Side-chain swaps in a minibinder against a MerR family regulator

The target was a MerR family transcriptional regulator from Burkholderiales.

Target sequence: MTVTKTSVTVTTVLTEDTVLTVQELSTICCVEPAQVAALVGEGALDPVAGSGPDEWRFSGTALRRARQAFRLSRDFELSPAGAALALDLLDQIEQLRAQLRR

Starting binder sequence: SNAYPNGLVVPQVNARAMSPEVVESIVRRLEELKKRLPFVIRVEGGHILVLMDADYAPEIAREFLRIAEEALAEHQ

Computed backbone of the complex, before any changes:
Amino acid sequence: MTVTKTSVTVTTVLTEDTVLTVQELSTICCVEPAQVAALVGEGALDPVAGSGPDEWRFSGTALRRARQAFRLSRDFELSPAGAALALDLLDQIEQLRAQLRR
Amino acid sequence: SNAYPNGLVVPQVNARAMSPEVVESIVRRLEELKKRLPFVIRVEGGHILVLMDADYAPEIAREFLRIAEEALAEHQ
Repeated sequence: MTVTKTSVTVTTVLTEDTVLTVQELSTICCVEPAQVAALVGEGALDPVAGSGPDEWRFSGTALRRARQAFRLSRDFELSPAGAALALDLLDQIEQLRAQLRR
Repeated sequence: SNAYPNGLVVPQVNARAMSPEVVESIVRRLEELKKRLPFVIRVEGGHILVLMDADYAPEIAREFLRIAEEALAEHQ
């Protein structure tokens, strides 16, 4: 009868095994599934599994990239293609910065 | 912004000792919370999991714990 008989512990699990569907990723990012699919079509996101949108699975790291793409699209009014280009350029900038630190 | 590199946070509660009524209460209250906060609910492996963007993690995790504790306190 005690409230603590079954302990409640909230633990954060950082798992490389956590995969997301298109629906789950779009919910977390506050976008429509079509917007996620558009980023895949532009090569800005790569599913880790699945042969079509209903079967795609995304890693947890895809969330970070999707967030960045959607933020750029919102802030600069970019098309999906524009966001993909911006992400590619940012990747290249980081690669060059890393080489300069050597 | 948030210090989580991948941006995904997945708090969970162990539901194995909970009655079905308590689990249903938690899930129902989480569904109400989804009206204002963006996260996904999974019930699997004897756990209730909540998947969220790290930017929302402090608020969603706090509400998740409150919901779970209140549902257990109201049991039976």

All structures and outcomes described here were predicted by computer, and none was confirmed by experiment.

1. The swap R42->L, in the binder's second strand, ranked far worse than the starting design, which remained the current lead. The arginine had formed a salt bridge with target E24 and a hydrogen bond to the backbone of target V19. A leucine side chain can do neither, and the variant could not be placed reliably on the target, suggesting that these polar contacts anchored the binder.

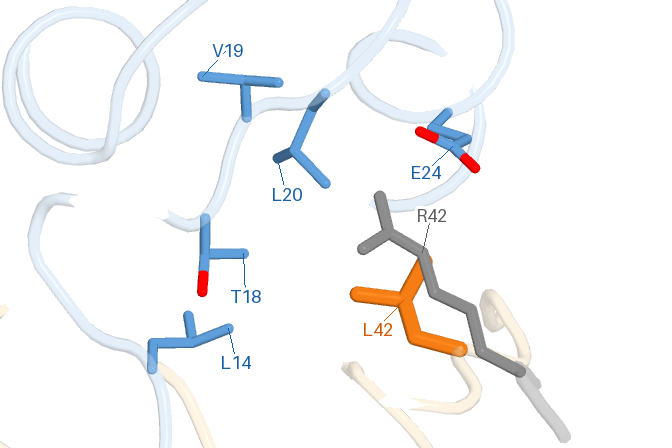
R42->L near target L14, T18, V19, L20 and E24, with the old side chain gray, the new one orange and the target's residues blue. Throughout, dashed lines are the polar contacts of just the one model drawn; only those that persist from model to model count as bonds in the text.

2. Y4->P, in the binder's N-terminal loop, was predicted to be harmless but brought no gain and was not kept. Proline rested against target L14, which the tyrosine had only grazed, while binder N6 lost its backbone hydrogen bond with target R64. The two changes may have cancelled, or both may have mattered little.

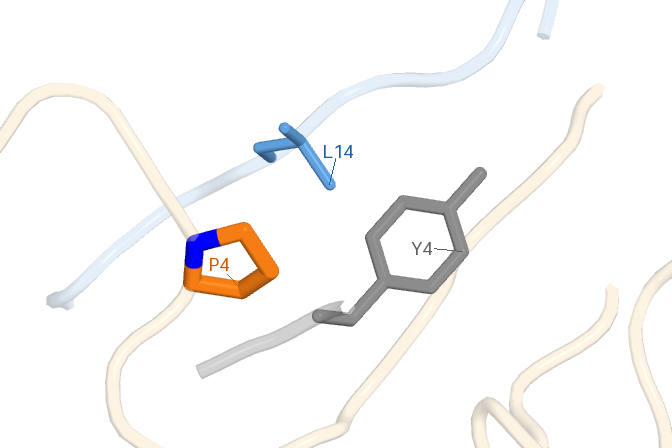
Y4->P beside target L14, with the old binder laid onto the new pose.

3. With P5->E/L65->Q the modelled interface improved, and the variant became the current lead. In the binder's second helix, glutamine preserved the leucine's packing against target V10 and added hydrogen bonds to the backbone of target V8 and V10. Binder loop position 5 only brushed target R64, before and after. An amide satisfying exposed backbone groups offered a plausible explanation, but the paired swaps left the credit unassigned.

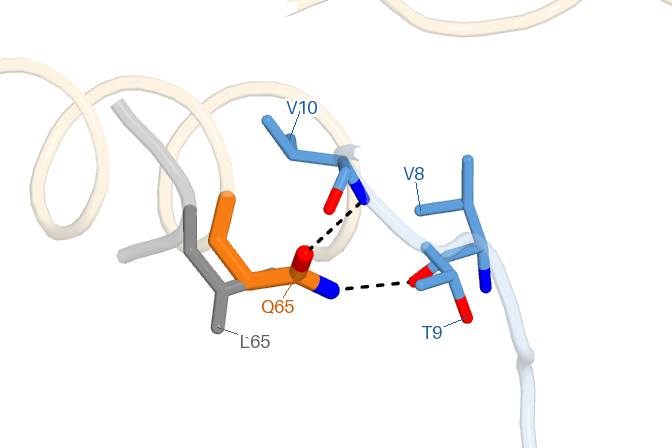
L65->Q beside target V8, T9 and V10.

4. Predicted affinity rose with P11->L, in the binder's first strand, and the swap was carried forward. Proline had scarcely reached the target, whereas leucine lay against target V10 and T12, and the neighbouring binder V10 gained packing with target V13. Leucine probably helped both by covering more surface and by fitting a paired strand better than proline, with its constrained backbone.

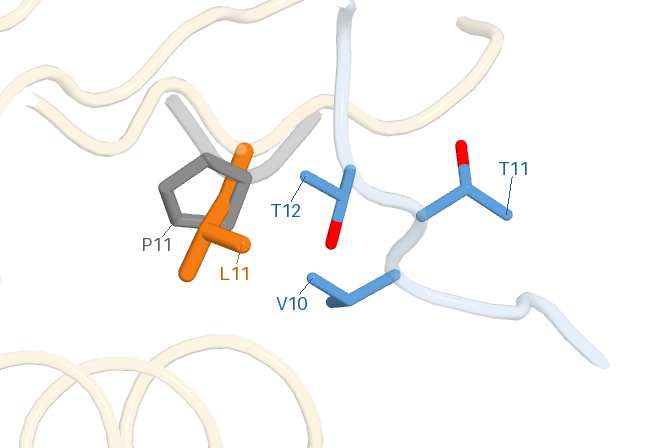
P11->L alongside target V10, T11 and T12.

5. H47->Y/D53->F/L72->V ranked level with the current lead and was set aside. In the binder's third strand, position 47 made no lasting contact in either form, while F53 traded the aspartate's salt bridge with target R67 for broader packing on target I28, C29, L63 and R67. In the second helix, position 72 shifted from target V8 to T6, and binder E69 picked up the V8 contact. The backbone bond between binder N6 and target R64 disappeared, so polar losses may have offset the added packing.

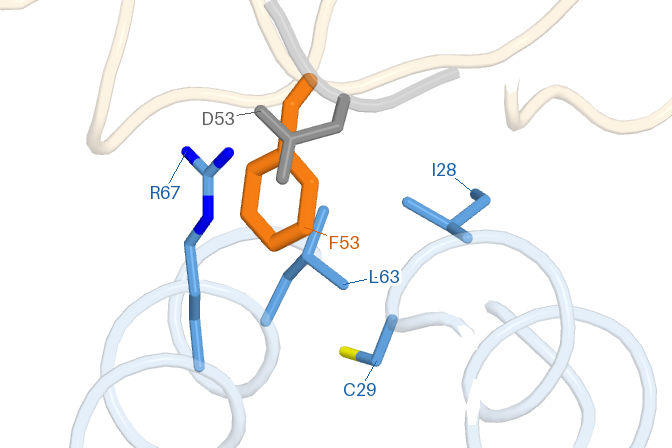
D53->F among target I28, C29, L63 and R67.

6. S1->N/L11->H left computed binding essentially unchanged, and neither swap was retained. The binder's first residue had no steady partner before or after. Histidine at position 11 covered target V10 and T12 as leucine had, and added a hydrogen bond to T12. The site appeared to tolerate a polar ring without rewarding the extra bond.

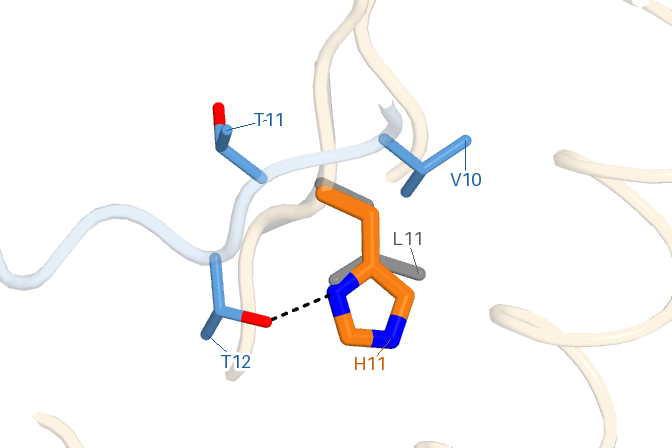
L11->H next to target V10, T11 and T12.

7. The modelled interface deteriorated sharply with L8->V/Q12->W/D55->S, and the variant was dropped. In the first strand, binder L8 had spanned target T15, T18 and L63, but the shorter valine reached only L63. Tryptophan at position 12 lost both the backbone pairing with target T11 and the packing on target V13. In the second helix, serine gave up the salt bridge from binder D55 to target R67, and binder N6 also let go of target G60 and R64. No single swap could be blamed among these losses.

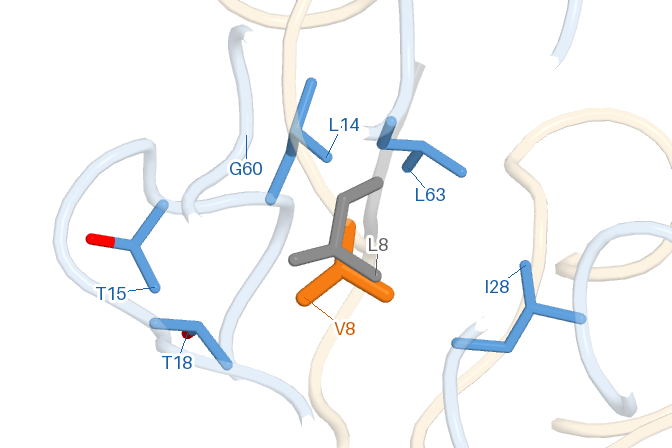
L8->V with target L14, T15, T18, I28, G60 and L63.

8. E5->Q/M52->Y/D53->V ranked worse than the current lead and was not adopted. Binder position 5 lost a backbone hydrogen bond to target R64, as did binder N6. In the third strand, position 52 still only skimmed target I28, while V53 touched target I28, L63 and R67 at the cost of the salt bridge. Valine may have buried too little surface to repay the lost polar contacts, though its effect was not isolated.

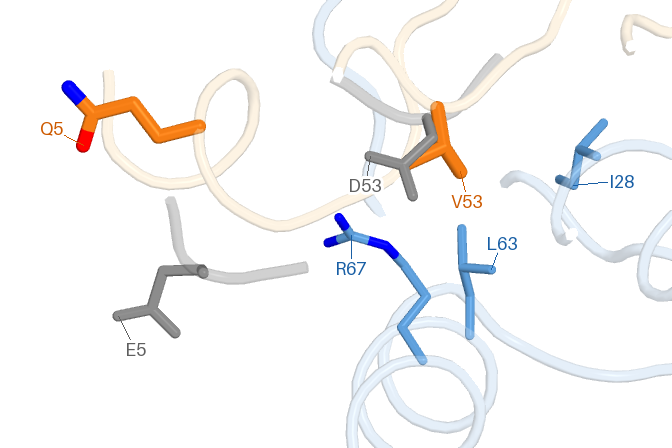
D53->V and E5->Q, shown with target I28, L63 and R67.

9. Computed binding went up with Y4->P/D53->F/L72->V, which became the current lead. Binder F53 again covered the largely nonpolar patch of target I28, C29, L63 and R67, and binder V72 now met both target T6 and V8. P4 had no steady contact, but its loop changed partners: binder N6 lost its packing on target G60 and its backbone bond with R64, while binder A3 hydrogen-bonded to target R64, and binder E5 and N6 to target R67. Since the proline had been neutral in variant 2, as had the other two swaps alongside H47->Y in variant 5, the gain seemed to depend on the combination.

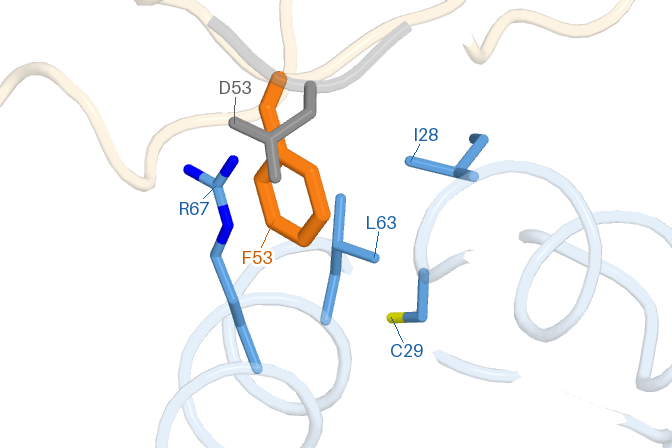
D53->F facing target I28, C29, L63 and R67.

10. F39->V/R42->I was predicted to be very harmful and was discarded. Binder F39, in a loop, had only marginal contact with target T27, whereas R42 had held target E24 and the V19 backbone. As in variant 1, a hydrophobic residue at position 42 came with no dependable model of the complex. Loss of the arginine was the likelier cause, although position 39 could have contributed.

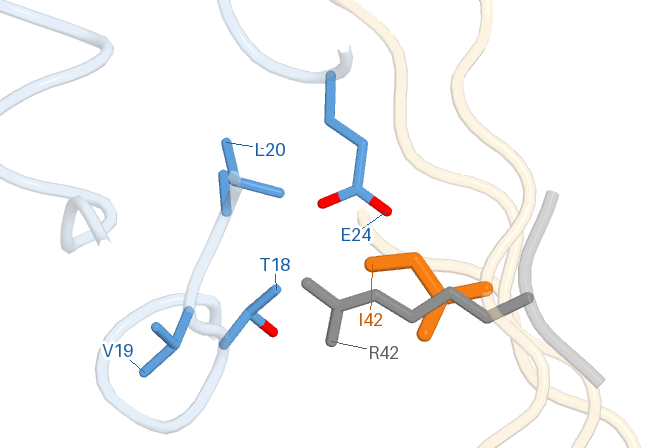
R42->I near target T18, V19, L20 and E24.

11. Predicted affinity fell steeply with P38->E/F53->W, so the current lead stood. Glutamate in the binder loop still touched target C30, and tryptophan kept the phenylalanine's partners while adding a hydrogen bond to the backbone of target I28. Binder V10 gained contact with target T18, but binder A3 and E5 lost their bonds to target R64 and R67. These contacts did not readily explain so large a fall; a loop loosened by the loss of proline, or an oversized ring, were possibilities.

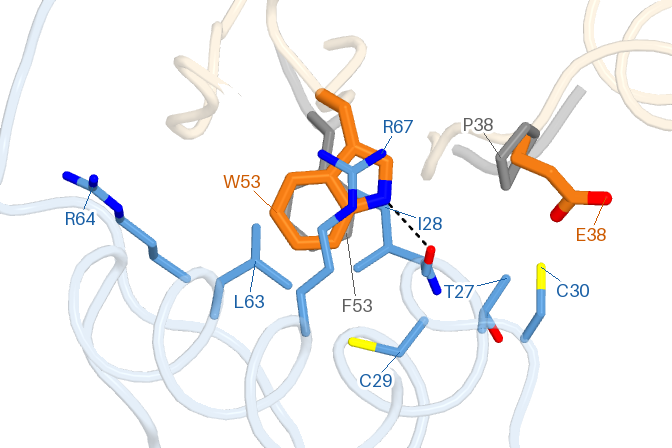
F53->W and P38->E with target T27, I28, C29, C30, L63, R64 and R67.

12. L11->V/Q12->A/L51->Q ranked far worse and was rejected. Binder L11 had lain against target V10 and T12, and binder Q12 had paired with the backbone of target T11 and leaned on V13. Binder L51, in the third strand, had only lightly touched target T18, L20 and I28. No trustworthy bound arrangement emerged for the variant. Smaller side chains may have weakened the strand pairing, or a polar residue at position 51 may have unsettled the binder's fold.

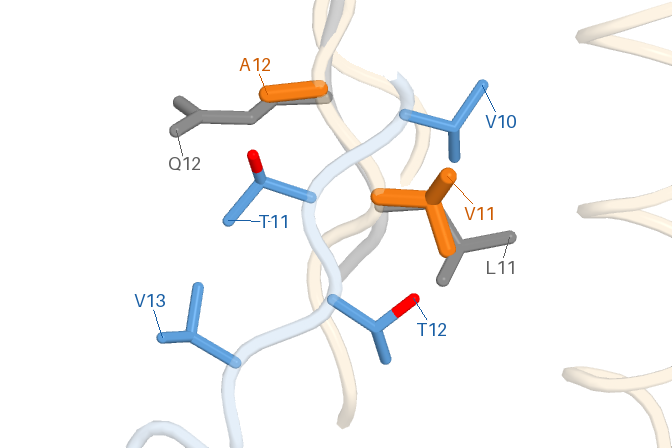
Q12->A and L11->V beside target V10, T11, T12 and V13.

13. The reversion Q65->L made no appreciable difference to predicted affinity, and glutamine stayed. Leucine replaced the hydrogen bonds to the backbone of target V8 and V10 with packing on both residues, and binder Q12 gained a hydrogen bond to target T11. Either chemistry apparently served in this background, which cautioned against crediting variant 3 to the glutamine alone.

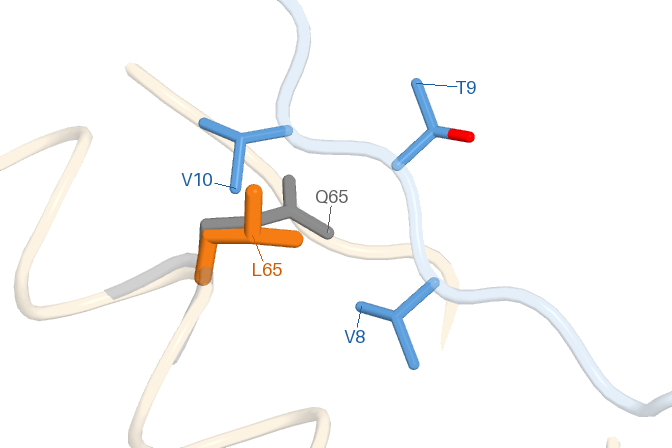
Q65->L next to target V8, T9 and V10.

14. A61->L, in the binder's second helix, ranked about the same as the current lead and was not taken up. The longer side chain settled against target V10, which alanine had hardly reached. However, binder V13 lost its contact with that same residue, and binder A3 its bond to target R64. The swap seemed to redistribute packing more than add to it.

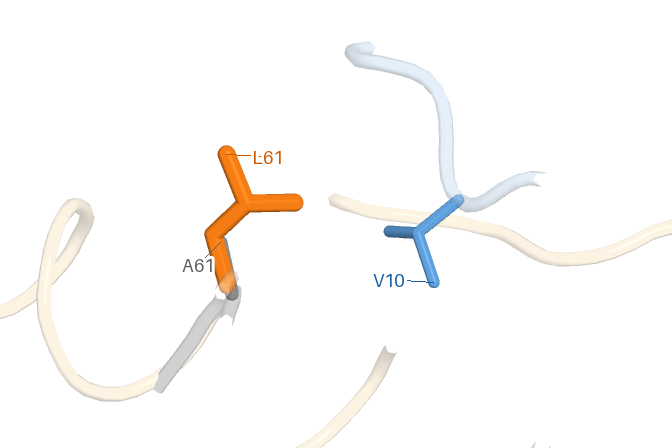
A61->L beside target V10.

15. With L8->A/Q12->R, computed binding went down greatly, and the current lead was retained. Arginine preserved the contacts of position 12 with target T11 and V13, but alanine largely vacated the leucine's site at target T15, T18 and L63. Binder L51 gained packing on target L20 and I28, while binder A3, E5 and N6 lost their hydrogen bonds to target R64 and R67. Together with variant 7, this suggested a need for bulk at position 8, although both variants also altered position 12.

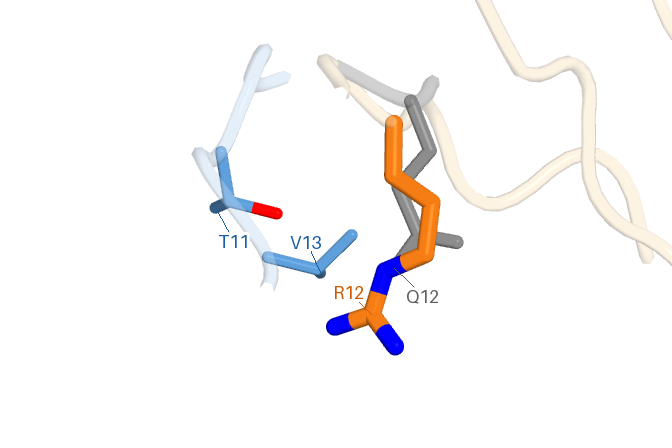
Q12->R alongside target T11 and V13.

16. V13->F/P38->F/F53->G made the modelled interface deteriorate severely and was not kept. Glycine left the patch of target I28, C29, L63 and R67 with little cover from position 53. In the first strand, binder F13 held target V8 but lost V10, while binder F38 added target I28 to its C30 contact. The N-terminal loop shifted from target R67 toward G60, and binder L8 gained target L20. Removing the ring at position 53, and putting flexible glycine in a strand, was a likely but unproven cause.

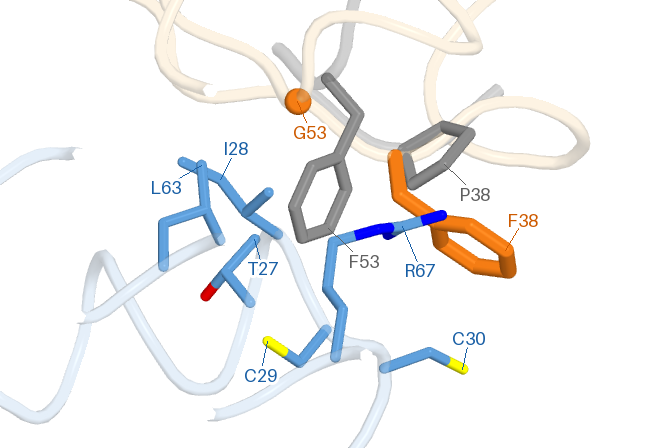
F53->G and P38->F with target T27, I28, C29, C30, L63 and R67.

17. P38->L/F64->W was predicted to be strongly harmful and was also dropped. Binder position 38 still met target C30, and position 64, in the second helix, still met target V10, so the local contacts gave no explanation. Farther away, binder A3, E5 and N6 lost their hydrogen bonds to target R64 and R67. Losing the proline or enlarging the aromatic ring may have altered how the binder sat.

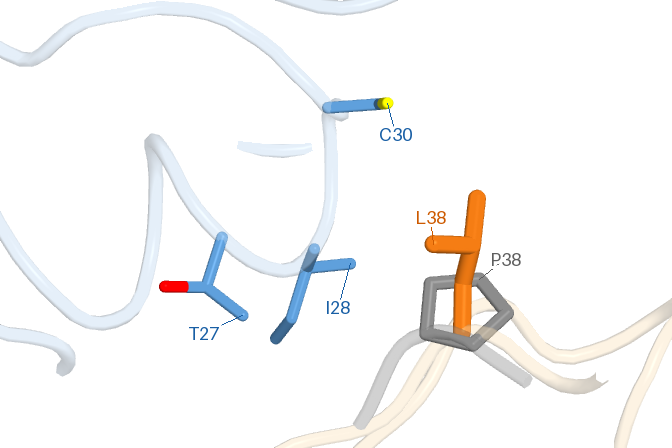
P38->L near target T27, I28 and C30.

The best design overall was variant 9, which carried Y4->P/P5->E/P11->L/D53->F/L65->Q/L72->V. It ranked far better than the starting design, and its interface was predicted with confidence.

Final binder sequence: SNAPENGLVVLQVNARAMSPEVVESIVRRLEELKKRLPFVIRVEGGHILVLMFADYAPEIAREFQRIAEEAVAEHQ

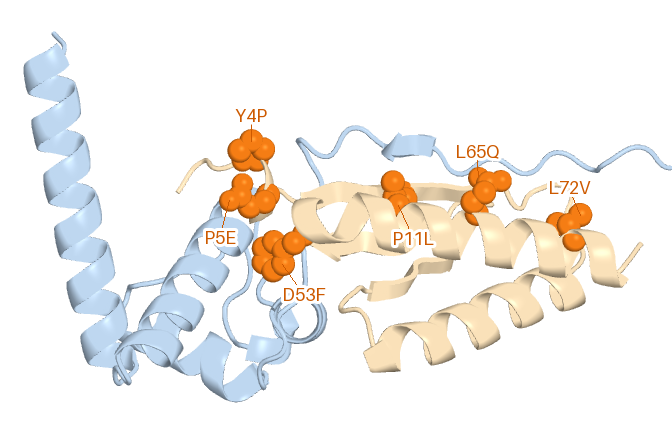
The whole final complex, with the target pale blue, the binder pale orange and the side chains that differ from the start as orange spheres.

The predictions favored a binder whose first strand paired, through the backbone of V10 and Q12, with target V13 and T11. Along that strand they favored leucine at position 8, spanning target T15, T18 and L63, and leucine or histidine over proline at position 11. Binder R42, holding target E24 and the V19 backbone, was the clearest single requirement. In combination with P4 and V72, phenylalanine at binder position 53 suited the patch around target I28, C29 and L63, while binder D55 and the N-terminal loop supplied polar partners for target R67 and R64. Binder position 65 accepted either glutamine or leucine.

The predictions argued most directly against a hydrophobic replacement for binder R42. Less certainly, because the swaps came in groups, they also argued against shrinking L8, replacing Q12 or P38, and placing glycine, valine or tryptophan at position 53. Extra hydrogen bonding at position 11 and extra bulk at position 61 brought no predicted benefit.